Scientist: The target is ubiquinol-cytochrome C reductase from Yersiniaceae.

Target sequence: MINDGRNAPLEDVKELRQAASVVHDSILEGISAIGSLMFWAAESESYDADQAKTDMYRLGEMLQSIARIAHGATHAKENLAYRLREKKQ

Starting minibinder: MAKKKKKLSKKTEKRLEKLKKGFNDRMINLAAALGDESAGDSAISFINSAPPDVLEGMAKQNPELYKAN

Computed backbone of the complex, before any changes:
């Protein structure tokens, strides 16, 4: 993905770290909002059971994807921080 | 504030629309973060089908949703 951390000025590496942090925060905030929706949908007596099953299936797929991407974003952040200290890789 | 009173006031409807907008904005940000512009569509569809009592609970639990942008 990023192979210019070796020649790049410090500000380019910093921009990549900040972009990864924004991705991480956007994912966590999205998960929080989804969780709130799921909690109150489960409390509601008005929520249609067939729609709930469909929504749960789709939300489950989405949560698996989110977790994979969040894990990758954390890994990229750590790699950039390590490169900043070592100036290799 | 007993419950079930009946139809929503105009003030309440505006609050709930702001909540939906804040939620949708967060889903847009999530989709951008995932690199998949459709990633939040299921959740947006979900909240658009949500009855008012679900939205009211979300608003009480998570006031930040009104402050999206």
């Amino acid at each position: 993905m990023i192979n210019d951390g070796r020649n790049a000025p410090l500000e380019d590496v910093k921009e990549l770290r900040q972009a990864a942090s924004v991705v991480h925060d956007s994912i966590l905030e999205g998960i929080s909002a989804i969780g709130s929706l799921m909690f109150w949908a489960a409390e509601s007596e008005s929520y249609d059971a067939d729609q709930a099953k469909t929504d749960m299936y789709r939300l489950g797929e989405m949560l698996q994807s989110i977790a994979r991407i969040a894990h990758g974003a954390t890994h990229a952040k750590e790699n950039l921080a390590y490169r900043l200290r070592e100036k290799k890789q | 504030m007993a419950k079930k009173k009946k139809k929503l006031s105009k003030k309440t409807e505006k609050r709930l629309e702001k909540l939906k907008k804040g939620f949708n904005d967060r889903m847009i940000n999530l989709a951008a973060a995932l690199g998949d512009e459709s990633a939040g569509d299921s959740a947006i569809s979900f909240i658009n089908s949500a009855p008012p009592d679900v939205l009211e609970g979300m608003a009480k639990q998570n006031p930040e949703l009104y402050k999206a942008n």

Colleague: All structures and binding effects here are computational predictions, not experimental measurements.

Scientist: What happens to binding in the first trial, with binder replacements L34P, S42N and L65Y?

Colleague: It likely goes down, and no reliable complex is predicted. Binder Leu34 originally rests against target Ile27, Ile66 and Ile69, while the other two positions only graze the target. Proline may disrupt that packing and the first helix, though its effect isn't isolated.

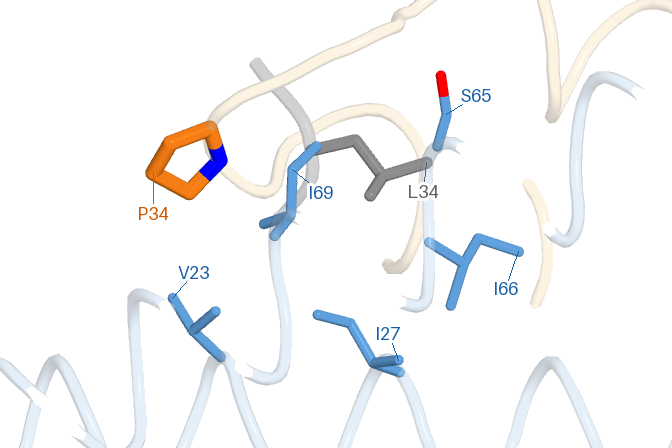
L34P overlaid on the earlier pose near target Ile27, Ile66 and Ile69, with the old side chain gray, the new orange and target residues blue. Here and below, any dashes link polar atoms that lie close in one sampled model; the text goes by what most predictions agree on, which may be fewer bonds.

Scientist: True or false: S49R would cost the binder some binding.

Colleague: False; it is predicted to gain. Ser49, in the binder's second helix, has no stable contact. The longer, positive arginine reaches target Gln51 and forms a salt bridge with Asp55, apparently outweighing repulsion from target Arg58. S49R joins the parent sequence, on which subsequent trials build.

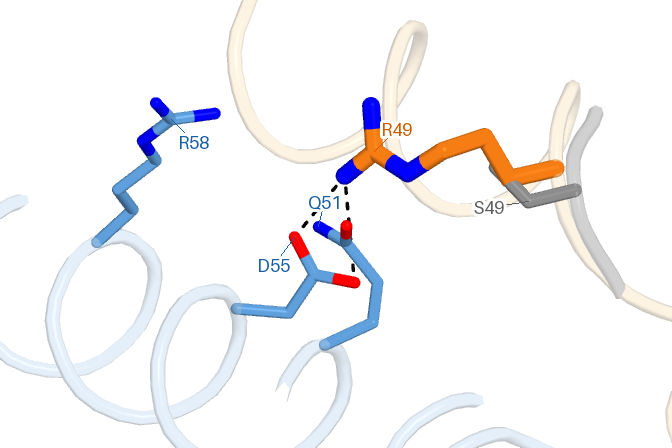
S49R beside target Gln51, Asp55 and Arg58.

Scientist: Would S45D outcompete the parent sequence for the target?

Colleague: Plausibly not; they look evenly matched in the predictions. Neither residue at this second-helix position holds a target contact. Serine stays.

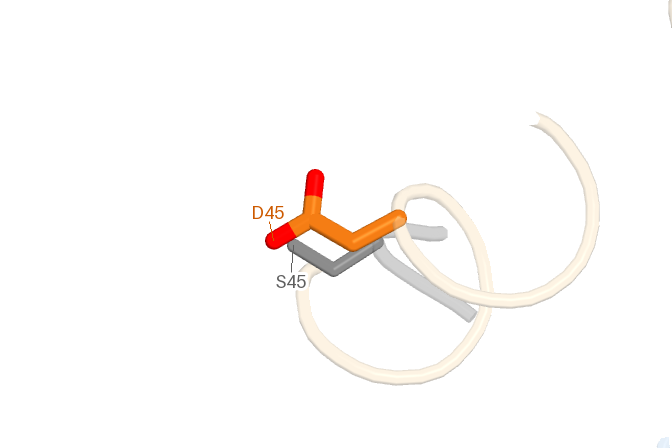
S45D, with no target residue close enough to draw.

Scientist: What happens with A39E, F46Y and M58I?

Colleague: Predicted binding falls sharply, leaving no dependable pose. Binder Phe46 and Met58 normally cover the hydrophobic patch around target Leu37, and binder Ala39 brushes target Met62. An added hydroxyl, branch or charge could each fit poorly there.

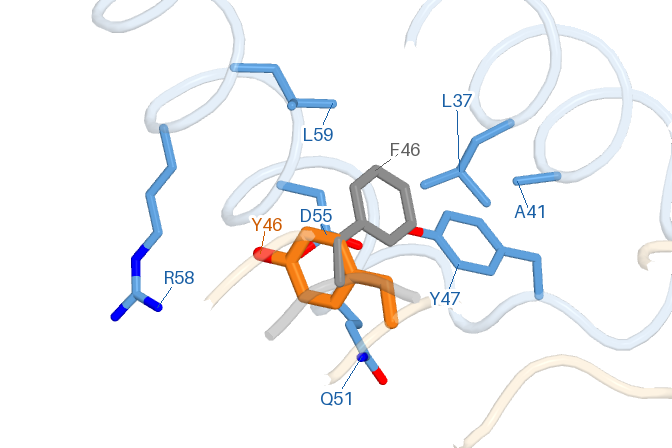
F46Y among target Leu37, Ala41, Tyr47, Asp55 and Leu59.

Scientist: True or false: Q61D would weaken binding.

Colleague: False; predicted binding is retained. Gln61, in the binder's third helix, hydrogen-bonds to target Ser36 and Trp40. Aspartate keeps only the Trp40 bond but also lies against that residue, perhaps compensating. Glutamine stays.

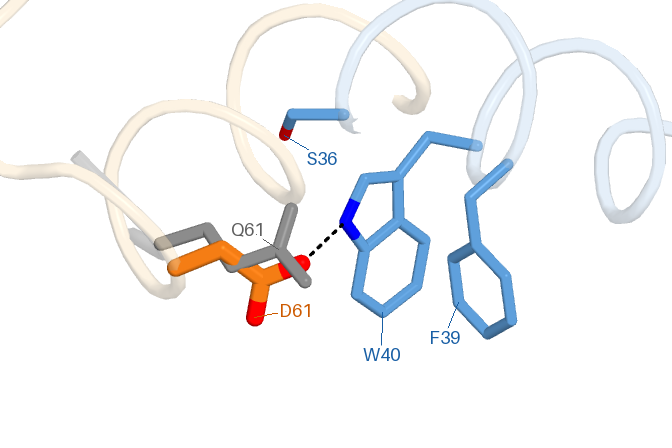
Q61D near target Ser36, Phe39 and Trp40.

Scientist: Would K11A, L30F and Q61A together beat the parent sequence?

Colleague: No, the variant is expected to lose. In the binder's first helix, Phe30 keeps leucine's contacts with target Ile27 and Ile66 and adds Gly30 and Ile34. Binder Ala61 touches target Trp40 but gives up the hydrogen bonds, and position 11 makes no contact either way. Crowding or lost bonds could be responsible.

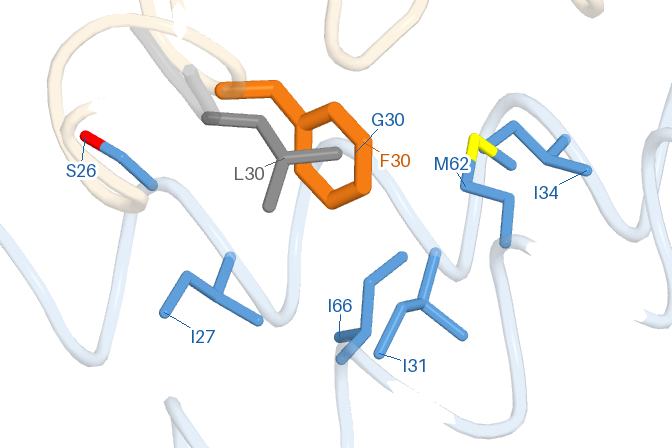
L30F among target Ile27, Gly30, Ile34 and Ile66.

Scientist: What does M58N do to binding?

Colleague: It likely goes down, with no convincing bound arrangement. Met58, in the binder's third helix, nestles against target Ser36, Leu37 and Trp40. Asparagine is probably too short and polar for that largely greasy surface.

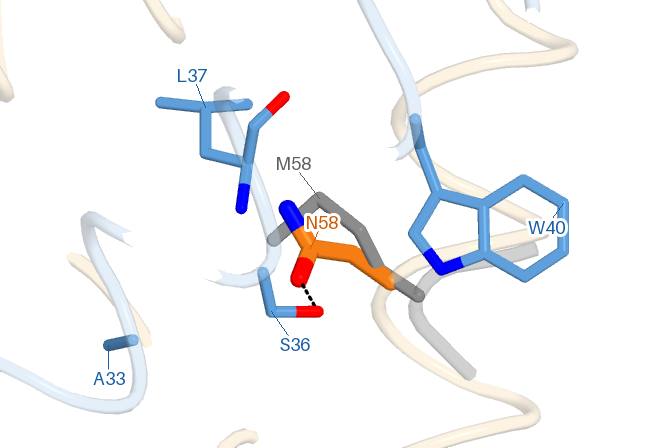
M58N near target Ser36, Leu37 and Trp40.

Scientist: True or false: R49E would cost some binding.

Colleague: True, predicted binding drops. The contacts with target Gln51 and Asp55 disappear. A negative glutamate cannot replace arginine's salt bridge to aspartate, which likely explains the loss.

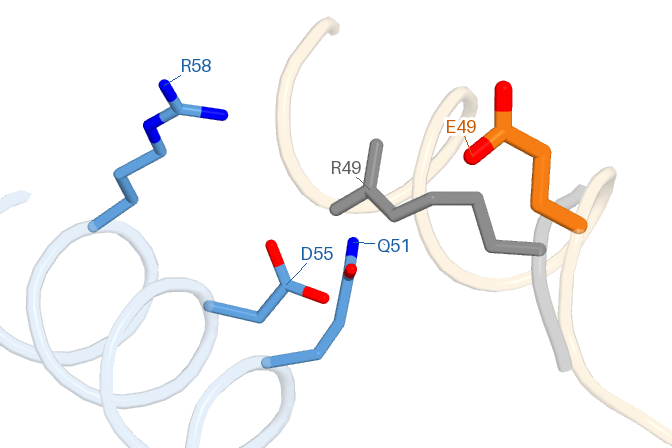
R49E beside target Gln51, Asp55 and Arg58.

Scientist: Would a variant with R49S, D53E and Q61E outcompete the parent sequence?

Colleague: No, it is predicted to lose. Binder Glu53 keeps the hydrogen bond to target Ser44 and adds Ser46, while binder Glu61 preserves those to target Ser36 and Trp40. Losing the salt bridge at binder position 49 is a plausible cause, though this trial doesn't separate the replacements.

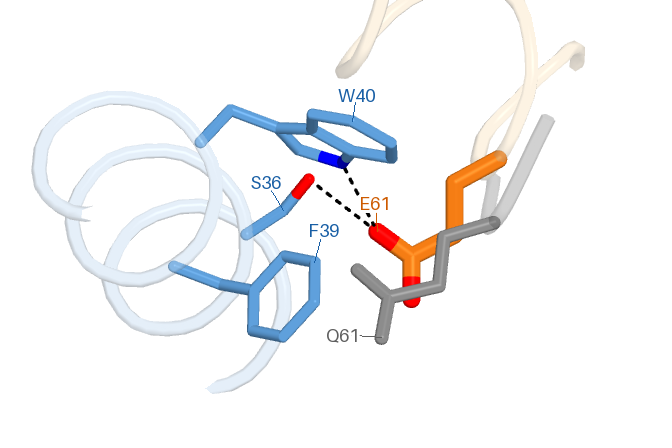
Q61E near target Ser36, Phe39 and Trp40.

Scientist: What happens with D36L, F46M and Y66S?

Colleague: Predicted binding goes up, and all three enter the parent sequence. Met46, in the binder's second helix, keeps phenylalanine's contacts with target Leu37, Tyr47, Asp55 and Leu59, but loses Ala41. Binder loop positions 36 and 66 have no stable contacts before or after. Flexible methionine may fit more comfortably, but the contacts don't explain the gain.

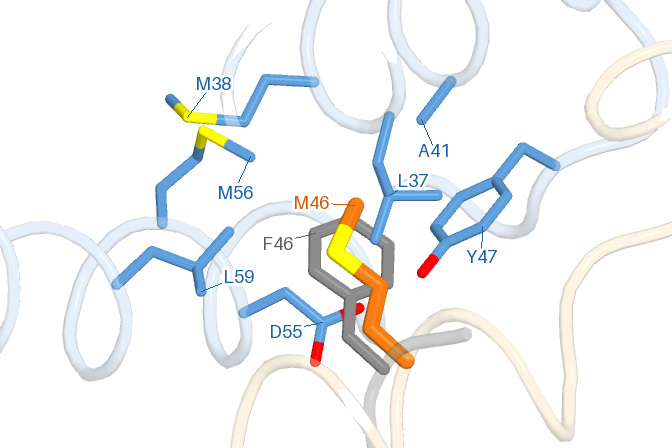
F46M among target Leu37, Ala41, Tyr47, Asp55 and Leu59.

Scientist: True or false: L65P would reduce binding.

Colleague: True, and the predicted loss is large. Binder Leu65, in a loop, only skims target Ala33, and proline holds no contact. Elsewhere, binder Ile47 leaves target Leu37 while binder Leu30 gains target Gly30. These small shifts hardly account for the loss; proline may distort the backbone.

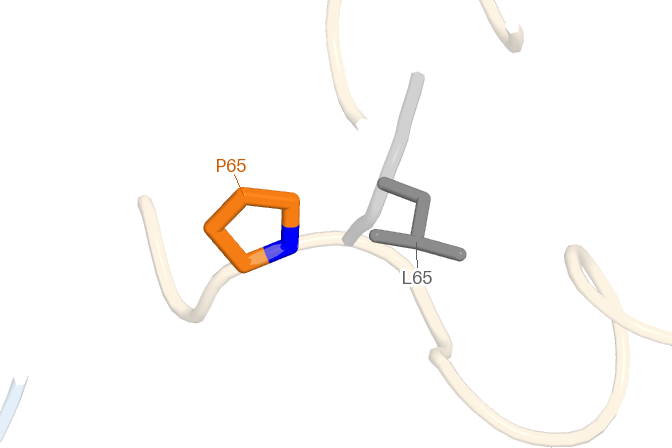
L65P, with the old binder overlaid on the new pose and no target residue close enough to draw.

Scientist: Would P51L win out over the parent sequence?

Colleague: No, it is expected to lose badly, with no trustworthy pose. Binder Pro51, in the loop between the second and third helices, sits against target Ser46 and Tyr47. Its rigid ring may shape that turn in a way leucine cannot.

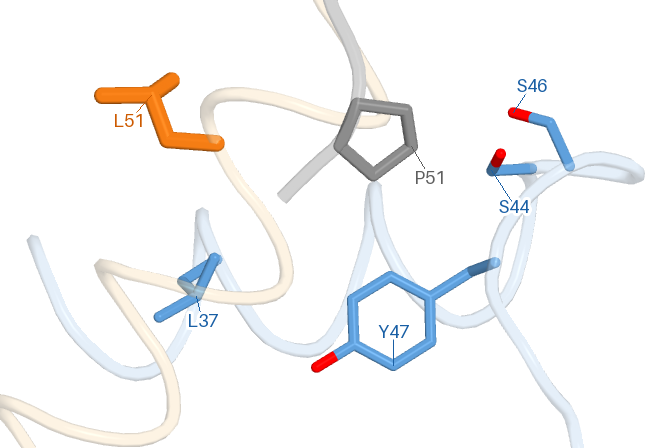
P51L overlaid on the earlier pose near target Ser46 and Tyr47.

Scientist: How does binding respond to M27Y, A39M and P51F?

Colleague: It likely plunges, and the binder can't be placed reliably. Binder Met27 normally meets target Gly30 and Ile34, and binder Ala39 lies just beside target Met62, so bulkier residues may crowd both spots. Removing the binder's Pro51 might suffice, given the previous trial.

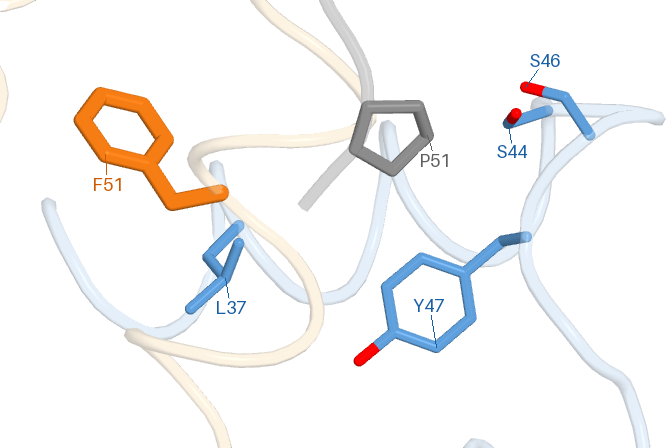
P51F overlaid on the earlier pose near target Ser46 and Tyr47.

Scientist: True or false: reverting with M46F, R49S and S66Y would cost binding.

Colleague: True, a great deal in the predictions. Yet binder Phe46 regains target Ala41, binder Ser49 touches target Gln51, and position 66 stays out of contact. Even the binder's Arg49 lacks a steady contact in this model of the parent sequence, so the contacts leave the drop unexplained.

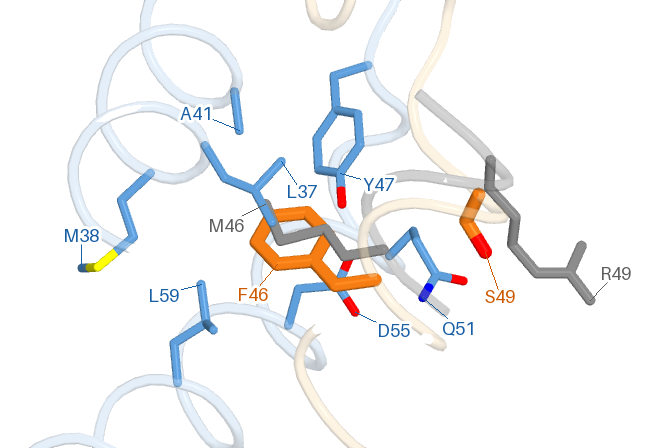
M46F and R49S near target Leu37, Ala41, Gln51 and Asp55.

Scientist: Would M46L outcompete the parent sequence?

Colleague: No, it is predicted to lose. Leucine still meets target Leu37, Asp55 and Leu59 but misses Tyr47. Its shorter, branched shape may fill this pocket less well.

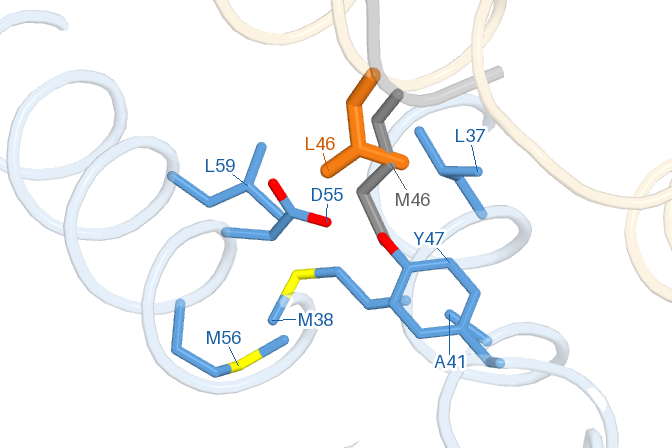
M46L among target Leu37, Tyr47, Asp55 and Leu59.

Scientist: What happens to binding with S42A?

Colleague: It likely stays put. Either residue leans on target Arg58 from the binder's second helix, suggesting the hydroxyl adds little. Serine is kept.

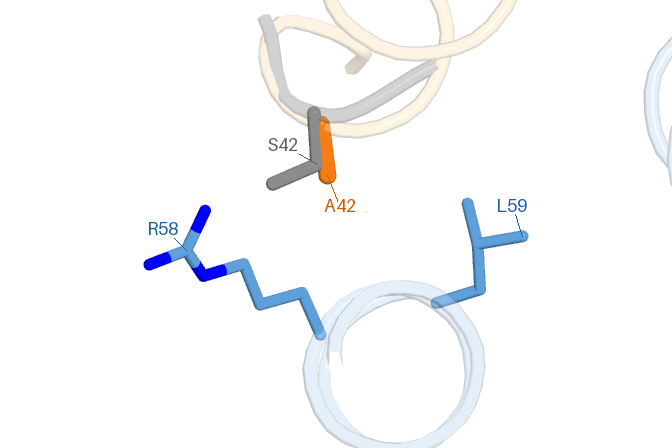
S42A beside target Arg58 and Leu59.

Scientist: True or false: G40A would sacrifice some binding.

Colleague: False; predicted binding improves, and G40A joins the parent sequence. Like glycine, alanine only grazes target Met62, but binder Leu30, Leu36 and Ala39 gain contacts with target Gly30, Ser65 and Met62, respectively. Meanwhile, binder Met46, Ile47 and Val54 lose target Tyr47, Leu37 and Ala41, respectively. Alanine favors helices, so it may steady the second helix and reseat the interface.

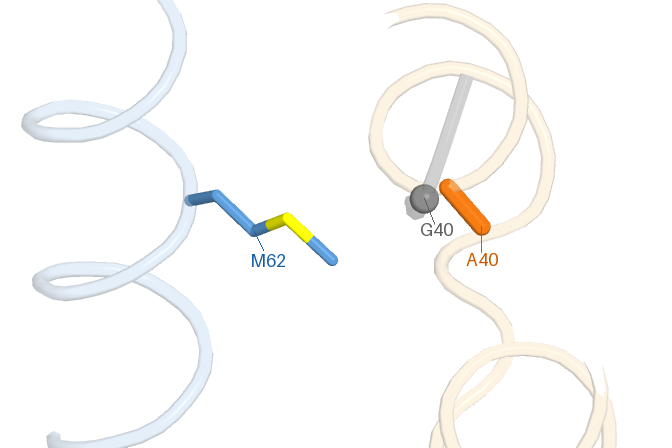
G40A near target Met62.

Scientist: Would G57M beat the parent sequence?

Colleague: Plausibly not; their computed binding is about equal. Gly57, in the binder's third helix, makes a backbone hydrogen bond to target Trp40, whereas methionine lies against it. Binder Val54 regains target Ala41, but binder Gln61 loses its bond to that tryptophan. The trades may cancel, and glycine stays.

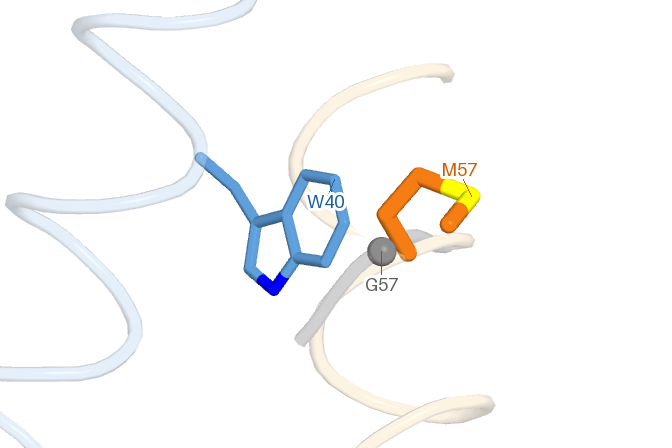
G57M beside target Trp40.

Scientist: What happens with A50Y?

Colleague: Predicted binding drops steeply, and no credible complex emerges. Binder Ala50, in the loop before the third helix, lightly brushes target Tyr47. There is probably no room for an aromatic ring.

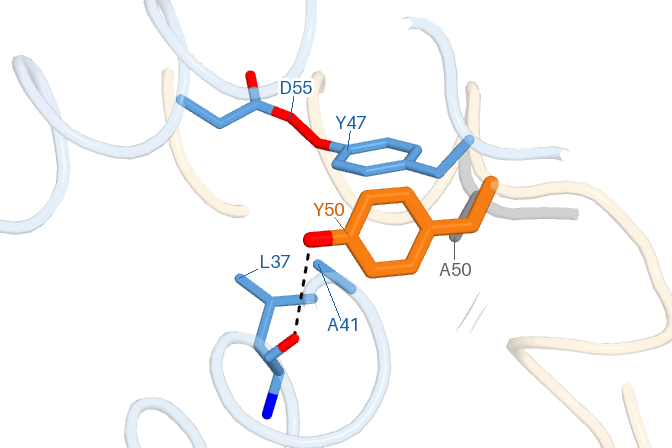
A50Y near target Leu37, Ala41, Tyr47 and Asp55.

Scientist: Which design comes out best?

Colleague: The one carrying D36L, G40A, F46M, S49R and Y66S, which is predicted to bind far better than the start, with a confidently modelled interface.

Final sequence: MAKKKKKLSKKTEKRLEKLKKGFNDRMINLAAALGLESAADSAISMINRAPPDVLEGMAKQNPELSKAN

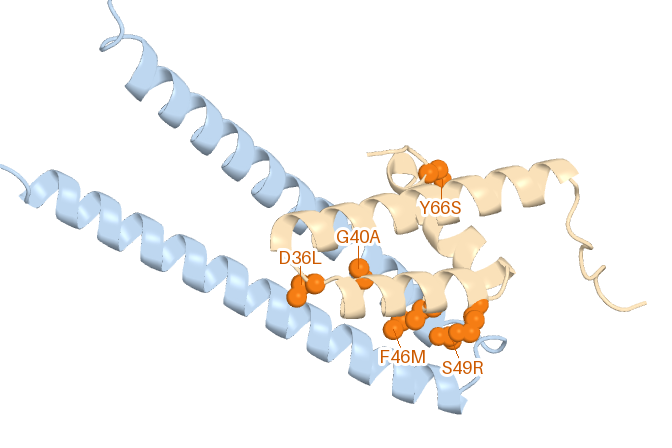
The final complex, with the target pale blue, the binder pale orange and side chains that differ from the start as orange spheres.

Scientist: What does this target want from a binder?

Colleague: The predictions favor a hydrophobic face with polar contacts around it. The binder's Phe23, Met27, Leu30 and Leu34 cover the target surface running from Leu37 past Ile34 to Ile27, Ile66 and Ile69, and binder Leu36 extends that coverage. Methionine suits binder position 46, against target Leu37 and Leu59, and position 58, against target Leu37 and Trp40.

Among the polar contacts, the models favor a positive arginine at binder position 49, facing target Asp55. Binder Arg26 also pairs with target Glu29, binder Asp53 hydrogen-bonds to target Ser44, and binder Gly57 and Gln61 bond to target Trp40, although those two positions tolerate some change.

For the binder's shape, the predictions favor alanine over glycine at 40, a small residue at 50 and proline at 51. They argue against proline at 65, a negative charge at 49, leucine at 46 and a short polar side chain at 58. Proline at 34 and aromatic rings at 27, 30 and 46 also look unfavorable, but that evidence comes only from combined replacements.